# Mutating an antibody against ribosomal protein bS6

How can an antibody complement a surface where opposite charges sit side by side? On the small ribosomal subunit protein bS6 from Acidithrix, the site mixes acidic and basic side chains with nonpolar patches, so a group that suits one neighbor may repel the next.

Target sequence: MEPLGNQGPEEEYILLRPYELMVILDSRLNDSDSDGIITRVLDLLRKDGNVGRIDRWGRRKLAYEINKVSEGNYSIIEFASTPATVTEISRILSISDGVLRHKIIRLPERIAGRVLAKEALAQE

Starting antibody Fv: VH: EVKLEESGGGLVQPGGSMKLSCVASGIDFEDYYMSWVRQSPEKGLEWVAEIMPPRFDSATHYAASVKGRFTISRDDSKSSVYLQMNNLRPEDTGIYYCTTDARFFPGTDYWGQGTSLTVSS VL: DIVLTQSPASLAVSLGQRATISCRASESVEISGYSQVNWFQQRPGQPPKLLIYAASNLASGVPARFSGSGSGTDFSLNIHPMEEDDTAMYFCQQALYMPRTFGGGTKLEIK

A model of the two together, with the target as the first chain:
């Protein structure tokens, strides 16, 4: 729901929305490079969002080949952020060597609950 | 109100098979990761398996102790998750909980009441 | 698999005092400052109930006398002041790396 009153003093805080990122990393990356990619995403979220679940699934068979690779390392990050931050995360992952695929979906607000709304307000 | 209800447990001989079911209500089931966690006096709490939502191809992951013997699956039209357990061993004895991990806790980590499995001669 | 070692295995604490339960991971369960360690309370005959998530965040509806702290490999659950209803088993869990693993549990009693 967009706030009435257009551009009120809390415009930025009401735009936090819940998302889920799945990222598939090349399984040939060493742990440092793999963690580095995830850390870049988390650093962006630390400034302007909330991080929920972080799952490192490890090596898994892909449903189909990506760049002639049939396995990858899955990571899942649940987060809340502004649409601008989502765009920046997607941009970074799209140009990062070692990222085979990523997928960001927007989650229903009720899954995120009132914690996201409280933290957005607390940032005033 | 979110509710997870397990069924299908019981007594089974070593080497036998059993299928557990869990029906969820109060959530959009297809959005949720679903897991099985078991508990015994000897080993405490053990995560057993997890299945991702269909949007991630319902990918699965298993504990090493059950891999190759257990299969987790989901039927989103029935809001149900299943655990097919084959070649059962006495060490599989315990209470099996259907769970969904918190996505944006707090309060989104739901557990059923559990169903008891006993693997004994 | 990441092994979580809880200590003590059993603890008796007087009403109103502080109870501290430790959880040590065999490997770091932290990435970029995010520690994915959860704490659960289990009363007899009940399933576990989430108390603390991501090392230090209080789950919905959990009293403020519960708190979590720690990073990397070392984590603690604190209960202060101890109340009668806090008699239960307590478990830590790491949820950063699959498979998720639990600590062996700590039995907490009054007195």
């Amino acid at each position: 729901m967009e706030p009435l009153g257009n551009q009120g003093p809390e415009e930025e805080y009401i735009l936090l929305r819940p998302y889920e990122l799945m990222v598939i990393l090349d399984s040939r990356l060493n742990d440092s490079d793999s963690d580095g990619i995830i850390t870049r995403v988390l650093d962006l979220l630390r400034k302007d969002g909330n991080v929920g679940r972080i799952d490192r699934w490890g090596r898994r068979k892909l449903a189909y080949e990506i760049n002639k690779v049939s396995e990858g390392n899955y990571s899942i990050i649940e987060f809340a952020s502004t649409p601008a931050t989502v765009t920046e995360i997607s941009r970074i992952l799209s140009i990062s060597d070692g990222v085979l695929r990523h997928k960001i979906i927007r989650l229903p607000e009720r899954i995120a609950g009132r914690v996201l709304a409280k933290e957005a307000l607390a940032q005033e | 109100e979110v509710k997870l209800e397990e069924s299908g447990g019981g007594l089974v001989q070593p080497g036998g098979s059993m299928k557990l079911s869990c029906v969820a209500s109060g959530i959009d089931f297809e959005d949720y990761y679903m897991s099985w966690v078991r508990q015994s006096p000897e080993k405490g709490l053990e995560w057993v398996a997890e299945i991702m939502p269909p949007r991630f191809d319902s990918a699965t992951h298993y504990a090493a102790s059950v891999k190759g013997r257990f299969t987790i699956s989901r039927d989103d039209s029935k809001s149900s998750v299943y655990l097919q357990m084959n070649n059962l061993r006495p060490e599989d004895t315990g209470i099996y909980y259907c769970t969904t991990d918190a996505r944006f806790f707090p309060g989104t980590d739901y557990w059923g009441q559990g169903t008891s499995l006993t693997v004994s001669s | 698999d990441i092994v979580l070692t809880q200590s003590p295995a059993s603890l008796a604490v007087s009403l109103g005092q502080r109870a501290t339960i430790s959880c040590r991971a065999s490997e770091s369960v932290e990435i970029s400052g995010y520690s994915q360690v959860n704490w659960f309370q289990q009363r007899p005959g009940q399933p576990p109930k989430l108390l603390i998530y991501a090392a230090s965040n209080l789950a919905s509806g959990v009293p403020a006398r519960f708190s979590g702290s720690g990073s990397g490999t070392d984590f603690s659950l604190n209960i202060h002041p101890m109340e009668e209803d806090d008699t239960a088993m307590y478990f830590c869990q790491q949820a950063l790396y699959m498979p998720r693993t639990f600590g062996g549990g700590t039995k907490l009693e009054i007195k």

All structures and outcomes here came from computational prediction, not experiment. Numbering is sequential along each chain. Residues labeled heavy or light are the antibody's, and the starting design served as the first lead.

## Step 1: heavy F104V + light Q36Y

Heavy F104, in CDR-H3, lay against target P18, E78, F79, L107, I111 and A112. Light Q36 touched target I54 and hydrogen-bonded to the G52 backbone. The mutant scored far below the current lead. Tyrosine kept both contacts, but valine only grazed target G52, and the antibody sat differently. Lost nonpolar contact may have contributed, though neither mutation was tested alone.

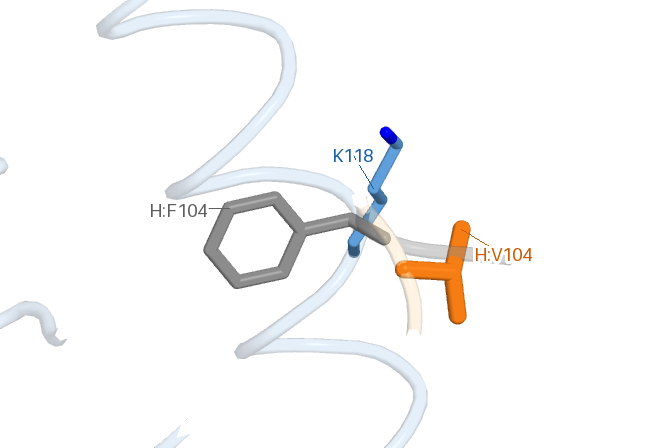
Heavy F104V near target K118, with the old binder overlaid on the new pose; close-ups show old side chains gray, new ones orange and target residues blue. Only one of the repeated predictions is pictured each time, with dashes for its possible hydrogen bonds; the description keeps to bonds found in a majority of the models.

## Step 2: heavy R103L + light I31L

Heavy R103 formed salt bridges with target E20 and E78, while light I31 touched target D35, I38, L42 and I54. Computed binding held about level, and the lead stayed. Heavy L103 made no salt bridges, and light L31 kept every partner except I54. Those bridges may have been worth little, since charged groups must shed water to pair.

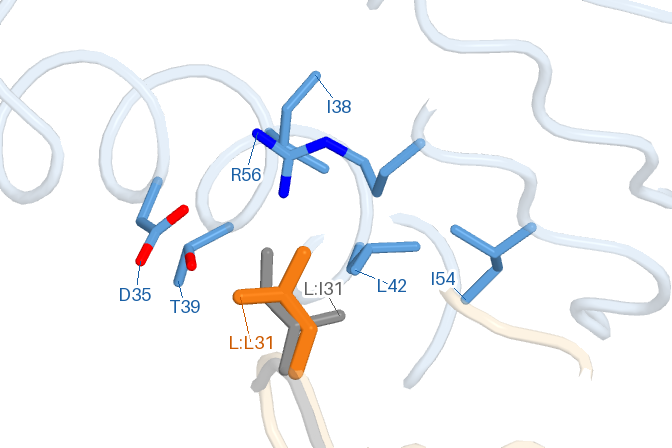
Light I31L with target D35, I38, T39, L42, I54 and R56.

## Step 3: heavy R55A + light L96W

Heavy R55, in CDR-H2, paired with target E20, rested against I105 and hydrogen-bonded to K103 through its backbone. Light L96 touched target I54 and R56. Computed binding went down sharply. Tryptophan preserved leucine's contacts, whereas alanine kept only the backbone bond, making the shortened heavy side chain the likelier cause.

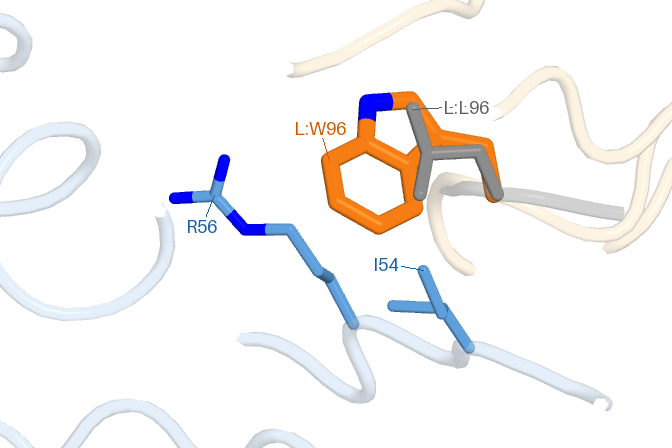
Light L96W with target I54 and R56.

## Step 4: heavy D28N + R55T + F104Y + light L96T

Heavy D28 formed a salt bridge with target R110, and the other three residues made the contacts described above. This combination scored well below the lead. The R110 bridge disappeared, both threonines retained only backbone bonds, and heavy Y104 touched just target I111. The losses were too widespread to assign to one mutation.

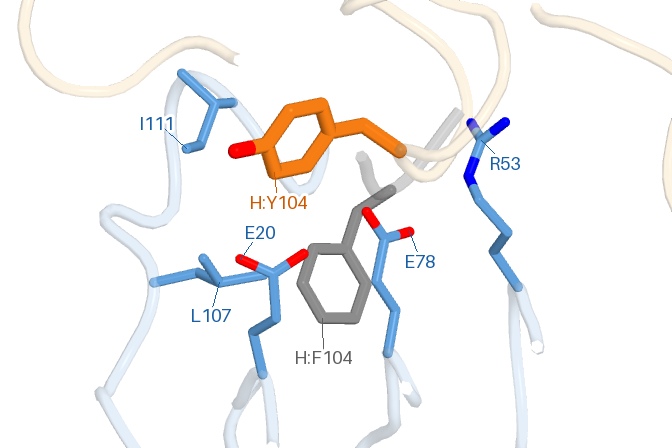
Heavy F104Y with target E20, R53, E78, L107 and I111, the old binder overlaid on the new pose.

## Step 5: light S32A

Light S32, in CDR-L1, touched T39 and L42 on a target helix and hydrogen-bonded to D43 and R46. Computed binding went up, and the mutant became the current lead. Alanine kept the T39 and L42 contacts and a backbone bond to R46. The hydroxyl's bonds were apparently dispensable, although the contacts alone did not explain the gain.

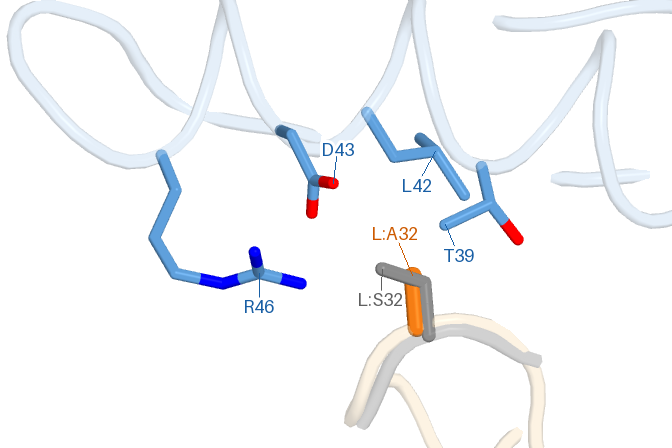
Light S32A with target T39, L42, D43 and R46.

## Step 6: heavy F104W + light G33P + Y34I + Y53R

In this lead, heavy F104 made a backbone hydrogen bond to target E78. Light Y34 covered target L42, R46, V51 and I54, light G33 skimmed R46, and light Y53 had no lasting contact. The result scored far below the lead. Tryptophan reached target G52, E78 and F79, and proline met R46, but light I34 lost L42 and R46, and light A32 lost its backbone bond. A disturbed CDR-L1 was one plausible cause.

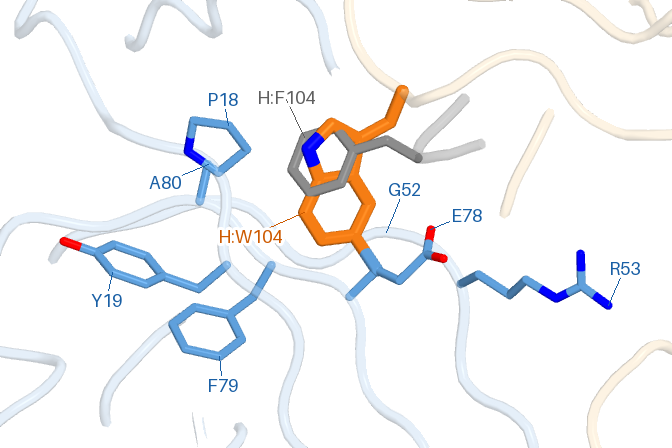
Heavy F104W with target P18, Y19, G52, R53, E78, F79 and A80.

## Step 7: heavy R55Y + P106S + light A32S + A95I

Heavy R55 still engaged target E20 and I105, and light A32 lay against the helix. Heavy P106 had no regular partner, and light A95 only brushed target I54 and D55. The variant scored above the current lead and replaced it, restoring the original light S32.

Heavy Y55 hydrogen-bonded to target E20 and K103 and lay across I105 and L107. Heavy S106 made a backbone bond with target A112, perhaps because serine has the amide hydrogen that proline lacks. Light I95 reached target R53. Any of these could have contributed.

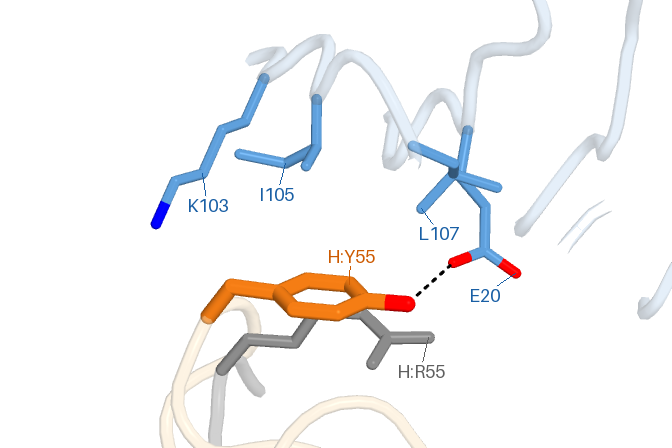
Heavy R55Y with target E20, K103, I105 and L107.

## Step 8: heavy Y33F + light Y34R

Heavy Y33 hydrogen-bonded to target E20, and light Y34 still covered its four helix and strand residues. Computed binding dropped steeply. Phenylalanine, lacking the hydroxyl, made no lasting contact, arginine held only target V51, and the binding orientation changed. Both losses may have mattered, and the new positive charge was probably unwelcome near target R46.

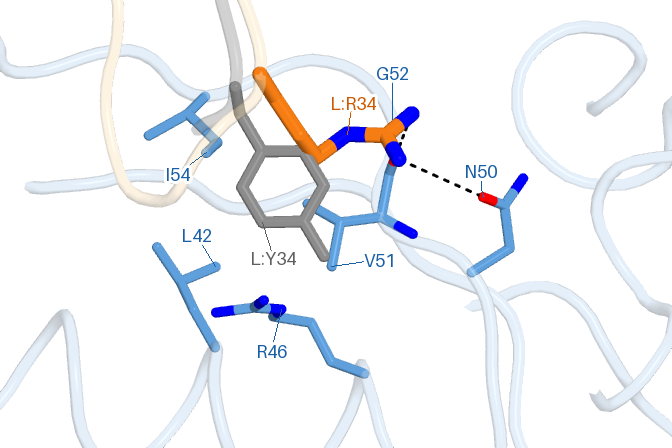
Light Y34R with target L42, R46, N50, V51, G52 and I54.

## Step 9: heavy M52W + A102D

Heavy M52 touched target W57 and I76, while heavy A102 was at the fringe of target R53. The pair scored level with the lead and was not kept. Tryptophan added target Y74, and aspartate remained peripheral. There appeared to be room for a larger ring, with no net benefit here.

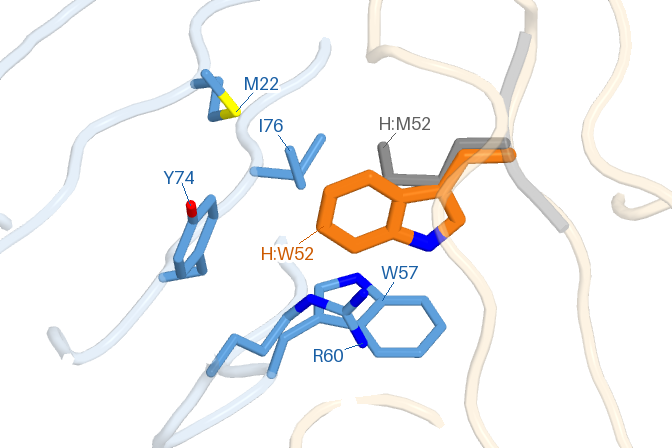
Heavy M52W with target M22, W57, R60, Y74 and I76.

## Step 10: heavy F105N + light M98Y

Heavy F105 spread over target N50, V51, G52, E78, F79, A80 and V115, and light M98 touched target W57. Computed binding was essentially unchanged, so the lead remained. Asparagine kept G52 and hydrogen-bonded to the V51 backbone, while tyrosine added target D55. Heavy F104 moved against target P18, E78 and F79, possibly compensating for the missing ring.

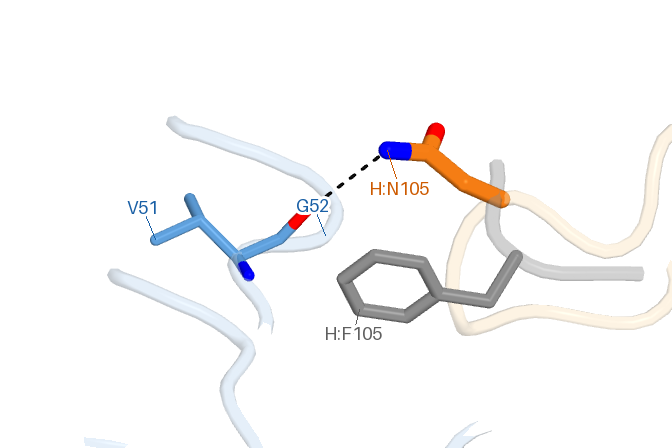
Heavy F105N with target V51 and G52, the old binder overlaid on the new pose.

## Step 11: heavy Y33R + F104D

Heavy Y33 bonded to target E20. Heavy F104 now rested on target G52 and R53, with a backbone bond to E78. Computed binding went up, and both mutations entered the lead. Arginine bridged target E20 and D55, and aspartate added a hydrogen bond to the R53 backbone. These gains presumably outweighed placing heavy R33 near target R53 and heavy D104 near target E78, both like-charge pairs.

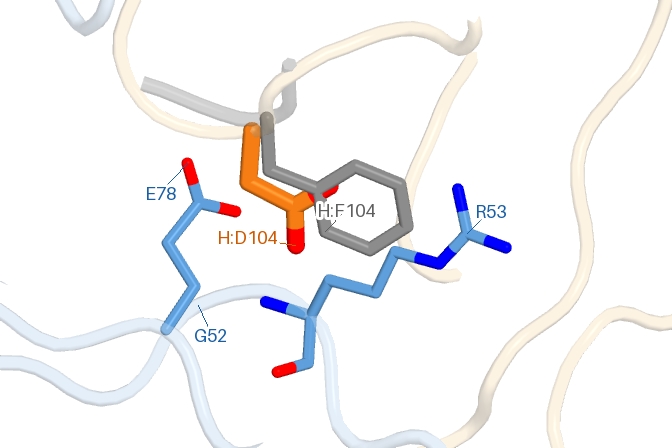
Heavy F104D with target G52, R53 and E78.

## Step 12: heavy D104F + S106R

Heavy D104 held the contacts just described, and heavy S106 bonded to the target A112 backbone. The mutant scored about the same as the lead, which was retained. Phenylalanine gave up the R53 hydrogen bond, and arginine bonded to the target R110 backbone instead of A112. This suggested that heavy R33 had supplied much of the preceding gain, although the second mutation clouded the comparison.

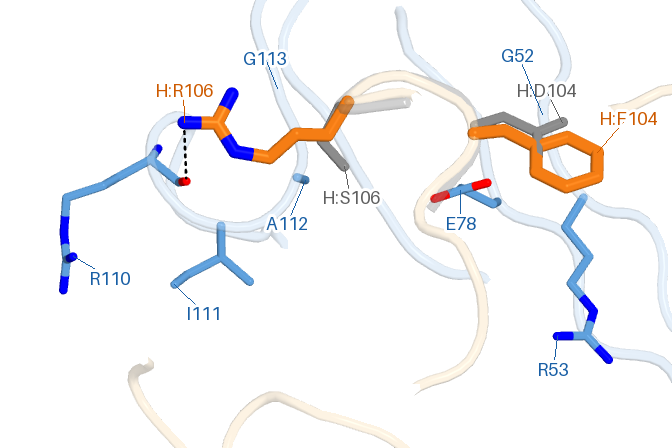
Heavy D104F + S106R with target G52, R53, E78, R110, I111, A112 and G113.

## Step 13: light R100K

Light R100, in CDR-L3, formed a salt bridge with target D55 while lying near target R53. Computed binding went down. Lysine lost the bridge but remained beside the like charge. Arginine's longer reach and broad guanidinium group probably mattered, since positive charge alone did not suffice.

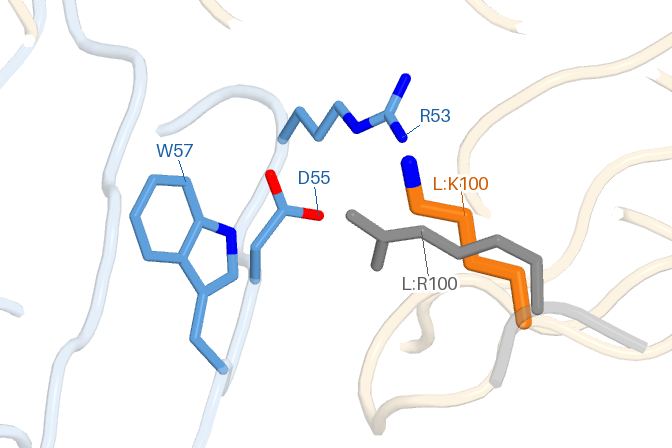
Light R100K with target R53, D55 and W57.

## Step 14: heavy R33F + D101G + light Y34F + Y97K

Heavy R33 bridged target E20 and D55, and heavy D101 paired with target R53. Light Y34 now also hydrogen-bonded to target R46, and light Y97 lay along target R56. The design scored below the lead. Heavy F33 and G101 made no salt bridges, light F34 kept the ring contacts without the hydrogen bond, and light K97 scarcely reached R56. Lost charge pairing was a likely contributor.

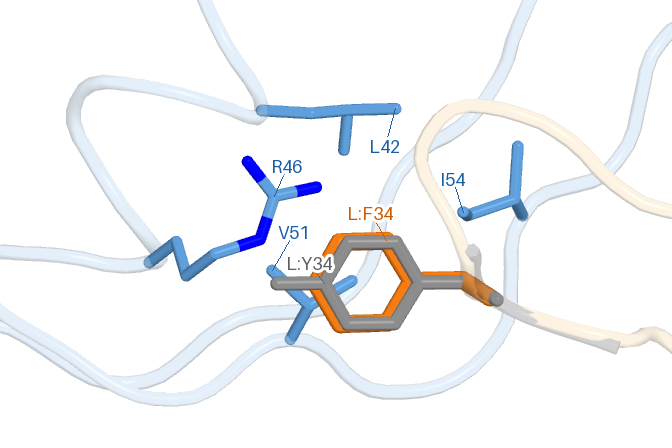
Light Y34F with target L42, R46, V51 and I54.

## The resulting design

The best design came from step 11 and carried heavy Y33R + R55Y + F104D + P106S + light A95I. It scored far above the start, with a confidently predicted interface.

Final sequence: VH: EVKLEESGGGLVQPGGSMKLSCVASGIDFEDYRMSWVRQSPEKGLEWVAEIMPPYFDSATHYAASVKGRFTISRDDSKSSVYLQMNNLRPEDTGIYYCTTDARDFSGTDYWGQGTSLTVSS VL: DIVLTQSPASLAVSLGQRATISCRASESVEISGYSQVNWFQQRPGQPPKLLIYAASNLASGVPARFSGSGSGTDFSLNIHPMEEDDTAMYFCQQILYMPRTFGGGTKLEIK

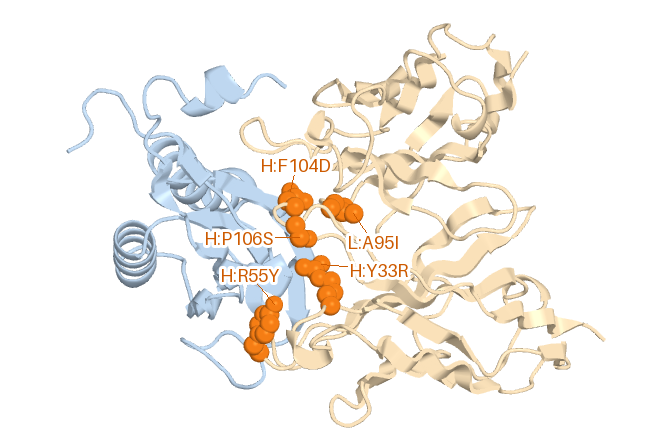
The final complex, with the target pale blue, the binder pale orange and side chains that differ from the start as orange spheres.

## What the predictions favor

The predictions favored matched charges across the target's strands: arginine at heavy 33 for target E20 and D55, arginine at light 100 for D55, and aspartate at heavy 101 for R53. Around these, they favored a large side chain at heavy 55 that reaches both target E20 and I105, and tyrosine at light 34 over target L42, R46, V51 and I54. Of these preferences, only light R100 was tested alone.

Heavy 52, 103 and 105 appeared more tolerant, and light 32 accepted serine or alanine. Heavy 104 accommodated phenylalanine or aspartate, while valine, tyrosine and tryptophan appeared only in combinations that scored far lower. The changes to avoid, on this evidence, were lysine at light 100 and, less certainly, small residues at heavy 55, phenylalanine at heavy 33 and removal of the ring at light 34.